Reshaping a minibinder against ThiS

The surface covered by this 92-residue minibinder lay on ThiS, a thiamine biosynthesis protein from Bacillota. It comprised a largely hydrophobic patch of strand with a glutamate beside it, a neighbouring loop leading into a helix, and the glycine-rich C-terminal tail. All structures and changes in binding described here were predicted by computation, and none was measured in an experiment.

Target sequence: MVTINGEQMDNVAGVTVLSLLEEQNSHHENVVVELNGQILSKAVLAETVLVENDKVEIIAFVGGG

Starting binder sequence: MSVPDLTIKYFRQIAAENGFEVDRVRYNEADGFLLFRFRFDAPKGPMHVYYAFPLSKIDPNSPEIDADIKAEIRRAIEEVKAEAARQVAAAQ

Modelled complex:
Amino acid sequence: MVTINGEQMDNVAGVTVLSLLEEQNSHHENVVVELNGQILSKAVLAETVLVENDKVEIIAFVGGG
Amino acid sequence: MSVPDLTIKYFRQIAAENGFEVDRVRYNEADGFLLFRFRFDAPKGPMHVYYAFPLSKIDPNSPEIDADIKAEIRRAIEEVKAEAARQVAAAQ
Repeated sequence: MVTINGEQMDNVAGVTVLSLLEEQNSHHENVVVELNGQILSKAVLAETVLVENDKVEIIAFVGGG
Repeated sequence: MSVPDLTIKYFRQIAAENGFEVDRVRYNEADGFLLFRFRFDAPKGPMHVYYAFPLSKIDPNSPEIDADIKAEIRRAIEEVKAEAARQVAAAQ
């Protein structure tokens, strides 16, 4: 089980963070991912693979420019 | 205090004038921004807006924040206000 924004989801272990964002329709440039309390850079999203008991926060933000 | 601290302090000042508390600031050096979390009181309880401010606009060697950057911070808080209003509307 992986926790995403406080909700437990099955069948998420083994998926990359980038694929997760695409499934959640959160692929706008204005999101930040925290994985287990760590902010992930955009460069590592495609190579970061989720495992059992991971806690993911998908954070929408404004600004950036 | 350091220039990043001055920038954060000015953000806190302007946010407070507009009903927001900065309750979290995180450096995202890899992606080049400060990530602010602004808390505000809403009908269903406290809510948050996240805002990213580019690190490229923070001059670590300057003793003060440039007037143009102060204006950008004020614009940032207006964006935060607009997003807060959208979130409140969506929660109803």

At the start, the binder's third strand ran along the target's tail, with backbone hydrogen bonds from binder Y50 to target V62 and from binder A52 to target V62 and G64. Its second strand covered target V32 and F61, and its first reached target E34 and I39. Each variant was made from the best design so far, called the working design, and compared with it.

The first variant combined Y50F in the binder's third strand with E83I in its second helix, and predicted binding was weaker. Y50 had rested against target I59 and F61, and E83 against target V62. The variant could not be placed reliably on the target, so its contacts were unknown. Both replacements removed a polar group, and either could have been responsible.

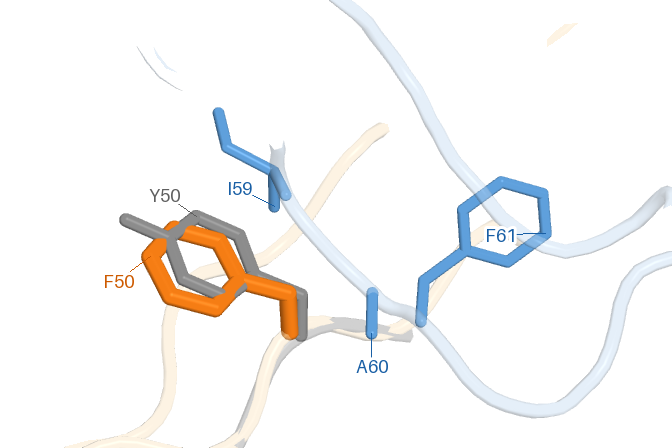
Y50F overlaid on the earlier design's pose near target I59, A60 and F61, with the old side chain in gray, the new one in orange and target residues in blue. Each close-up shows one of several predicted models, with close polar atoms joined by dashes; the discussion ignores those that don't recur across predictions.

Pairing F33L in the second strand with P54T in the third left predicted binding about the same. Binder F33 had touched target V32, whereas leucine found no lasting contact. P54 had only grazed target G64 and G65, whereas threonine hydrogen-bonded to the backbone of G64. A loss and a gain may have cancelled, and the pair was not kept.

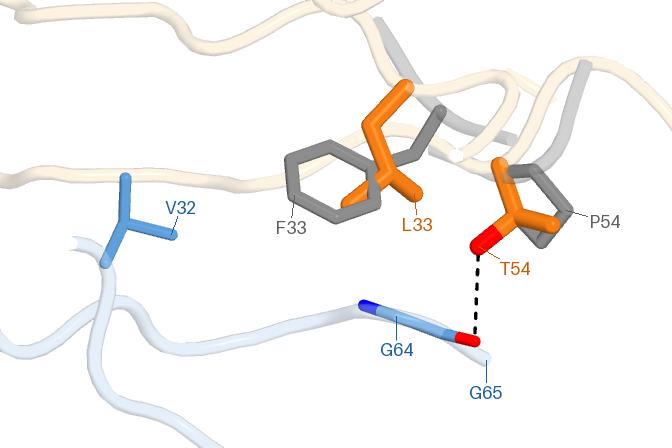
P54T and F33L with target V32, G64 and G65.

F33L on its own gave a predicted loss. With the aromatic ring that had lain against target V32 gone, the binder had no dependable position on the target. Leucine is hydrophobic too, but may have lacked the reach or flat face of phenylalanine. The comparison also suggested that P54T had compensated in the previous variant.

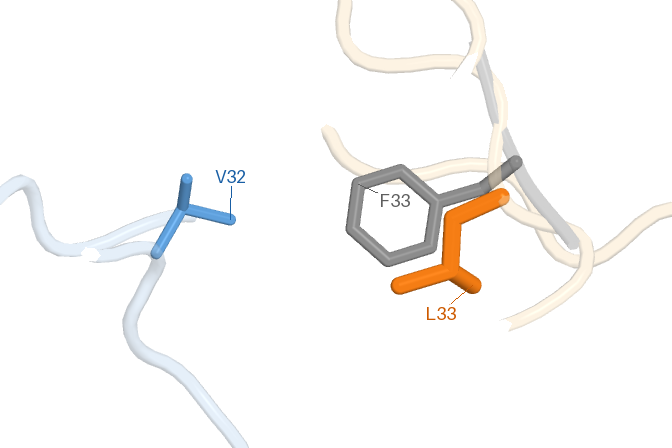
F33L with target V32.

Y51I, in the third strand, was expected to hurt binding. The tyrosine had lain over target V62 and G63, and no trustworthy arrangement of the complex emerged with isoleucine. Glycine leaves its backbone exposed, and a broad ring may cover such a surface better than a short, branched side chain. The starting sequence remained the working design.

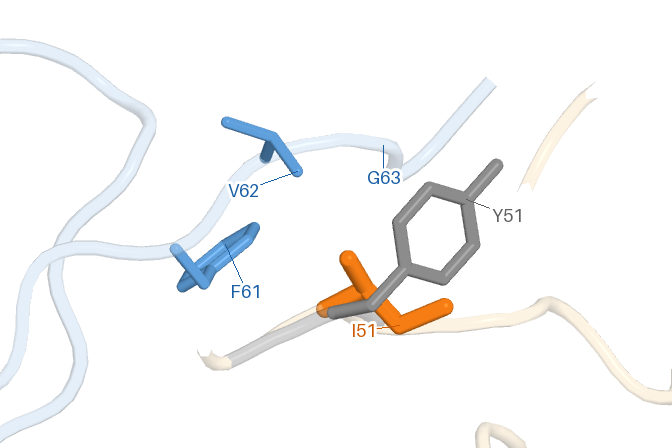
Y51I overlaid on the earlier design's pose, with target F61, V62 and G63.

The next variant carried F38V in the second strand and P54V in the third, and predicted binding was stronger. Binder position 38 had no persistent target contact before or after. At position 54, valine settled against target G64, which proline had only brushed. Elsewhere, binder N28 gained contact with target I39, binder L35 with target I59, and binder K57 formed a hydrogen bond to the backbone of target G65. Valine suits a strand better than proline and may have improved the fit along the tail, although an indirect effect of F38V could not be excluded. Both replacements entered the working design.

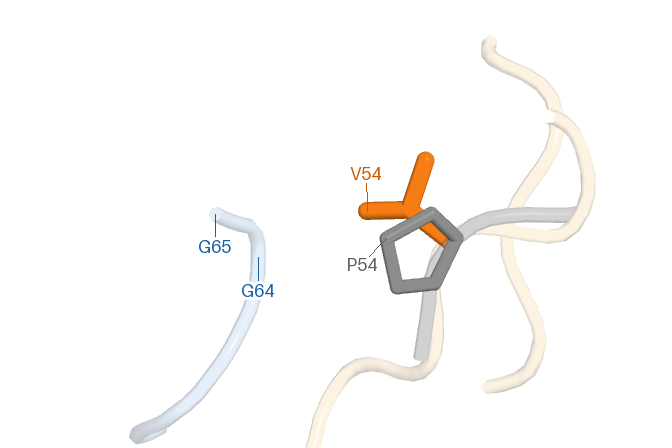
P54V with target G64 and G65.

Y50W made no appreciable difference to predicted binding. Tryptophan kept the packing against target I59 and F61 and the backbone hydrogen bond with target V62. However, binder R24 lost its salt bridge to target E34, and binder L35 lost contact with target I59. Any benefit of the larger ring may have been offset by these changes, and tyrosine stayed.

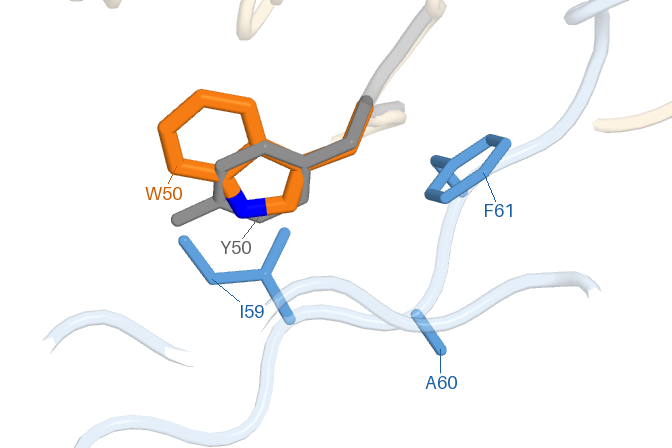
Y50W with target I59, A60 and F61.

With Y51M, predicted binding weakened. Methionine still touched target V62 and G63, but the hydrogen bond from binder K57 to target G65 disappeared. Together with the isoleucine result, this suggested that hydrophobicity alone was insufficient here, and that the rigid tyrosine ring helped to position the tail.

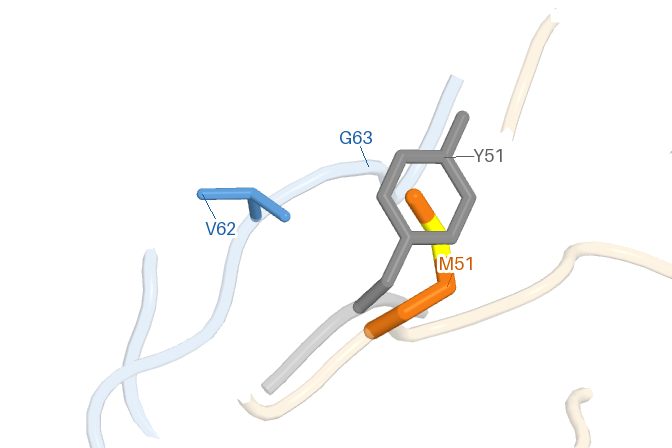
Y51M with target V62 and G63.

Y50H was predicted to be roughly neutral and was not adopted. Like tyrosine, histidine lay against target I59 and F61 and preserved the backbone pairing with target V62. A smaller, more polar ring was apparently able to do the same job.

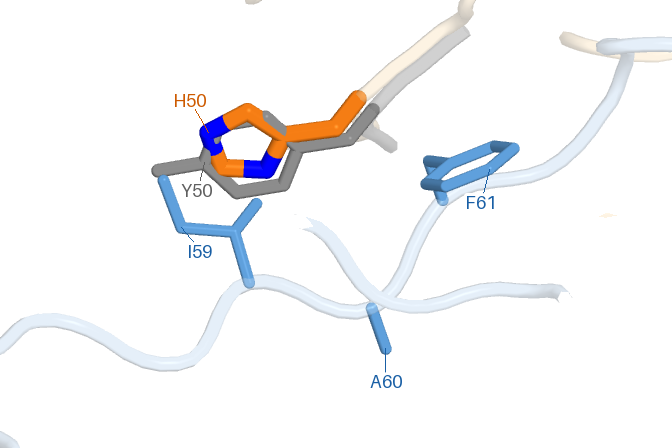
Y50H with target I59, A60 and F61.

A52L, in the third strand, produced a large predicted gain. Alanine had touched target F61 while its backbone paired with target V62 and G64. Leucine retained all of this and extended the packing to G64. In addition, binder N28 gained a hydrogen bond to the backbone of target I39, and binder F33 came against the same residue. The longer hydrophobic side chain probably filled space that a methyl group had left open, perhaps also sheltering the backbone hydrogen bonds from water. A52L was carried forward.

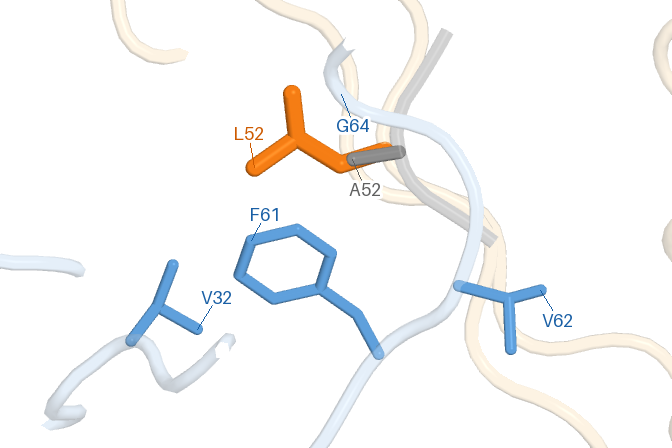
A52L with target V32, F61, V62 and G64.

After M47E, earlier in the same strand, predicted binding was essentially unchanged. Neither methionine nor glutamate made sustained contact with the target, which probably explained why adding a charge mattered so little. The working design kept methionine.

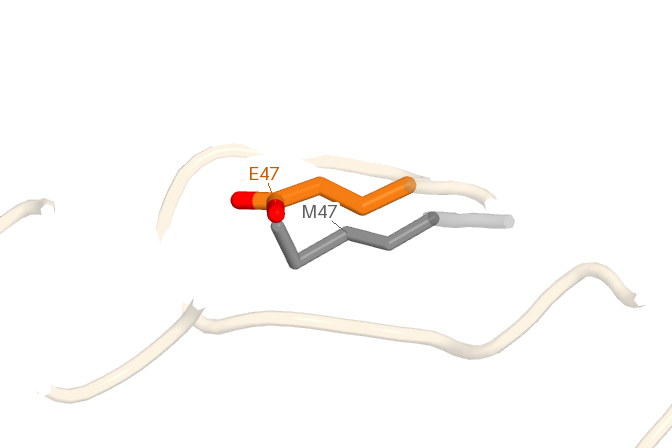
M47E, with no target residue near enough to be drawn.

Combining L35F in the second strand with V49I in the third made predicted binding much weaker. Binder L35 had contacted target I59, while phenylalanine met target F61 instead. Position 49 only skimmed the target with either side chain. The whole binder shifted, bringing its R24 to the backbone of target G37, its R37 into a salt bridge with target E34, and its Y50 against target V32. In exchange it lost the salt bridge from R26 to target E34, the hydrogen bond from N28 to target I39, and the packing of D31 against target S41. Extra bulk may have pushed the sheet out of place, though the two replacements could not be judged separately. Neither was kept.

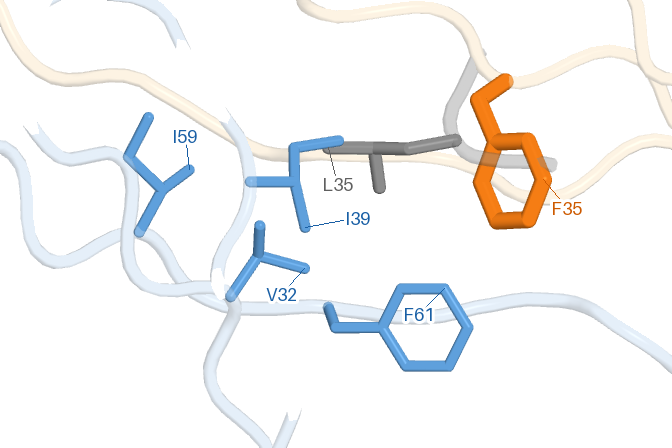
L35F with target V32, I39, I59 and F61.

N28V, in the first strand, was expected to help. Asparagine had both touched target I39 and hydrogen-bonded to its backbone, and valine kept only the packing. Binder D31 gained a hydrogen bond to target S41, while binder F33 lost contact with target I39. A nonpolar, strand-favoring side chain beside an isoleucine was plausibly worth more than the lost hydrogen bond, since polar groups must give up water to pair at an interface. N28V joined the working design.

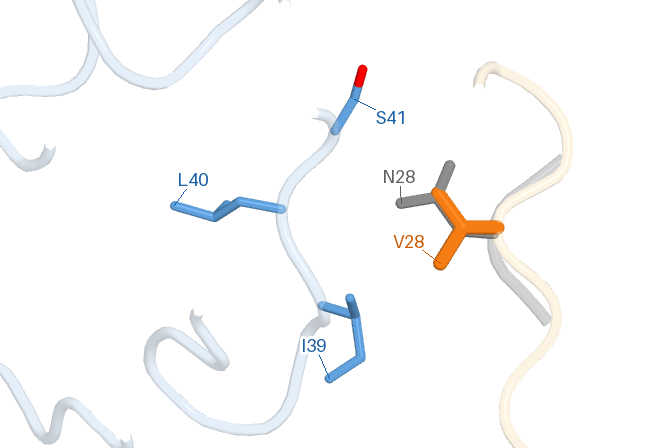
N28V with target I39, L40 and S41.

A predicted loss followed Y50R. Arginine preserved the contacts with target I59 and F61 and the backbone bond to target V62, so the contacts alone did not explain it. One possibility was that a flexible, charged side chain suited this hydrophobic patch less well than a ring.

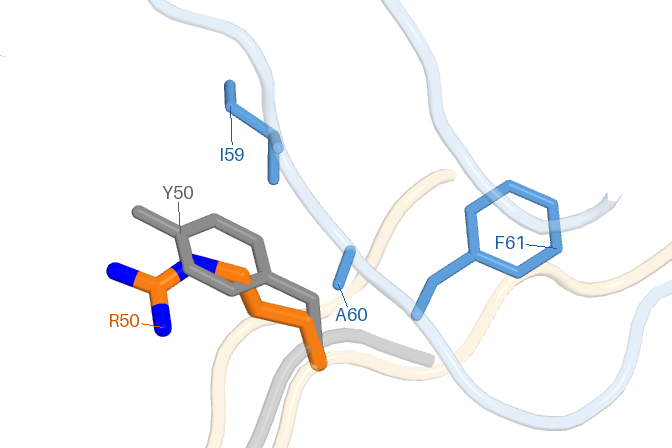
Y50R with target I59, A60 and F61.

E83L, in the second helix, caused a large predicted loss. Glutamate and leucine both leaned on target V62, leaving no obvious cause at the interface. The carboxylate may have mattered for the binder's own structure or its charge balance. The result also made E83I a plausible contributor to the first variant's outcome, without clearing Y50F.

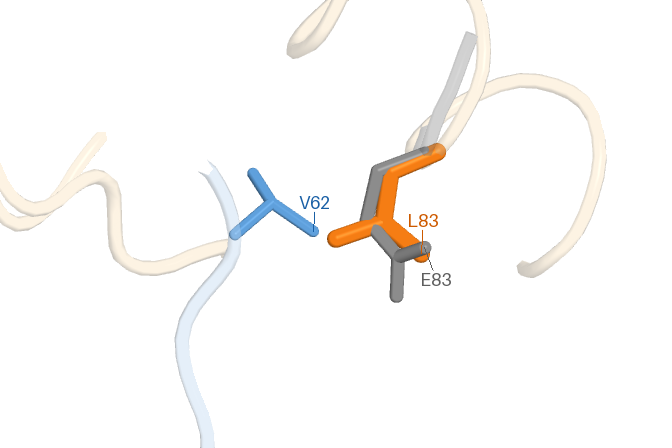
E83L with target V62.

Predicted binding held about level with E79Q, in the same helix. Both side chains lay at the fringe of target V62 and G63, where the charge seemed to matter little. Binder F33 regained contact with target V32, but the working design stayed as it was.

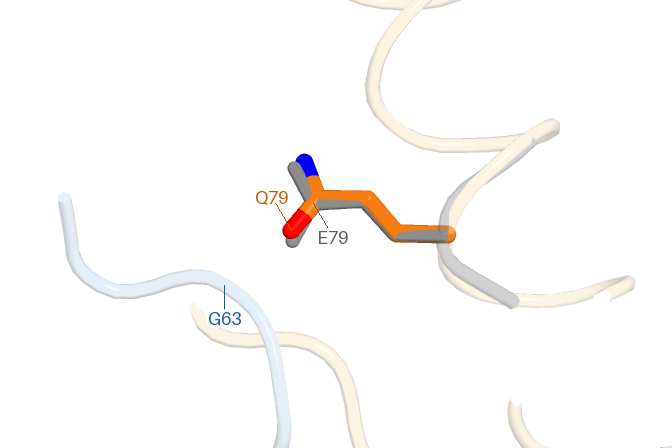
E79Q with target G63.

Y50W was tried again, now alongside L52 and V28, and predicted binding was weaker. Tryptophan still lay against target I59 and F61 and paired with the backbone of target V62, so no lost contact accounted for the result. The same replacement had been neutral earlier, suggesting that the remodelled interface had less room for a large ring.

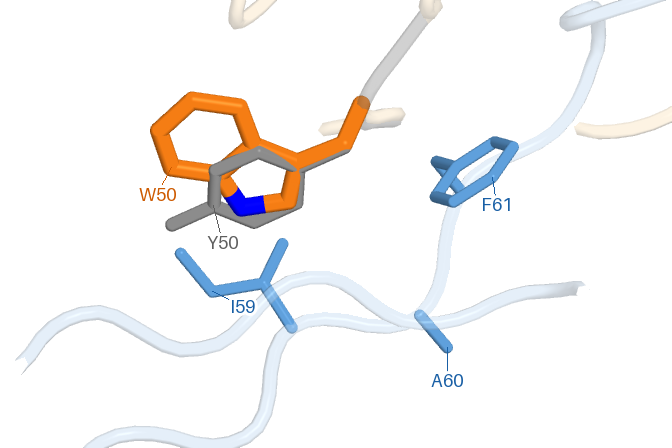
Y50W in the later working design, with target I59, A60 and F61.

Y51R together with L52V was expected to hurt binding greatly. Binder Y51 had covered target V62 and G63, and binder L52 had covered target F61 and G64 while pairing with the tail's backbone. The variant yielded no reliable binding position. Removing the ring and shortening its neighbour probably undermined the hold on the tail, but the share of each replacement was unknown.

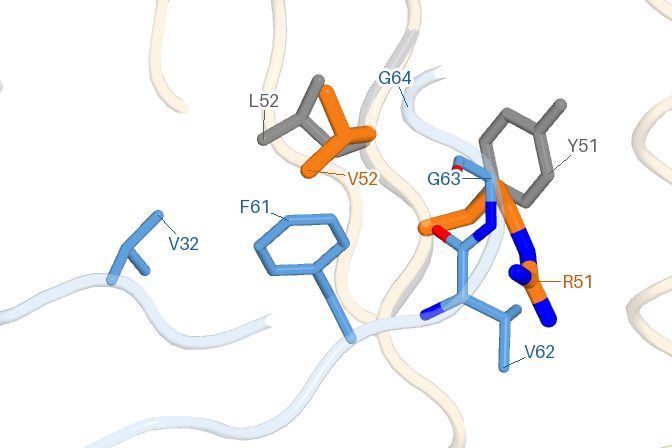
L52V and Y51R overlaid on the earlier design's pose, with target V32, F61, V62, G63 and G64.

The best design overall carried N28V, F38V, A52L and P54V. Its predicted binding was much stronger than that of the starting design, and its interface was modelled with confidence.

Final binder sequence: MSVPDLTIKYFRQIAAENGFEVDRVRYVEADGFLLFRVRFDAPKGPMHVYYLFVLSKIDPNSPEIDADIKAEIRRAIEEVKAEAARQVAAAQ

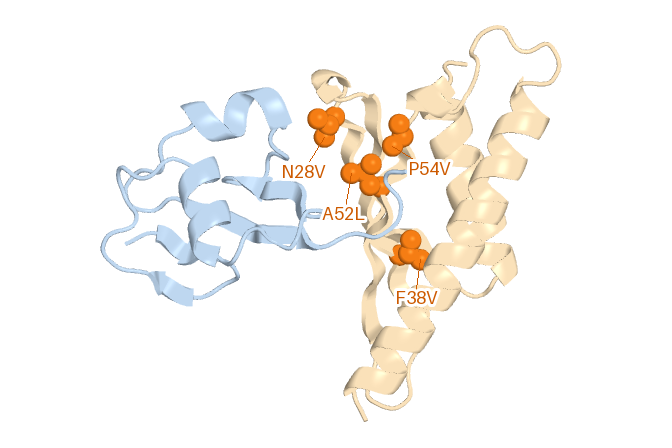
The whole final complex, with the target in pale blue, the binder in pale orange and the side chains that differ from the start as orange spheres.

Against this target, the predictions favored a binder strand that paired with the backbone of target V62 and G64 and covered the tail with well-fitted side chains. On the binder, that meant a moderately sized ring at position 50, tyrosine at 51 and leucine at 52. Valine at 54 was favored in combination with F38V, with K57 reaching target G65, and glutamate was preferred at 83 beside target V62. Away from the tail, the favored design placed V28 against target I39, R24 and R26 against target E34, and D31 within hydrogen-bonding reach of target S41 and K42.

The predictions argued against arginine at binder position 50, and against tryptophan there once L52 and V28 were present. They also disfavored nonaromatic side chains at 51, leucine at 83, F33L alone, and the added bulk of L35F with V49I. Hydrophobic replacements were favored only where they appeared to fit the target's surface and leave the backbone pairing and the surrounding charged contacts in place.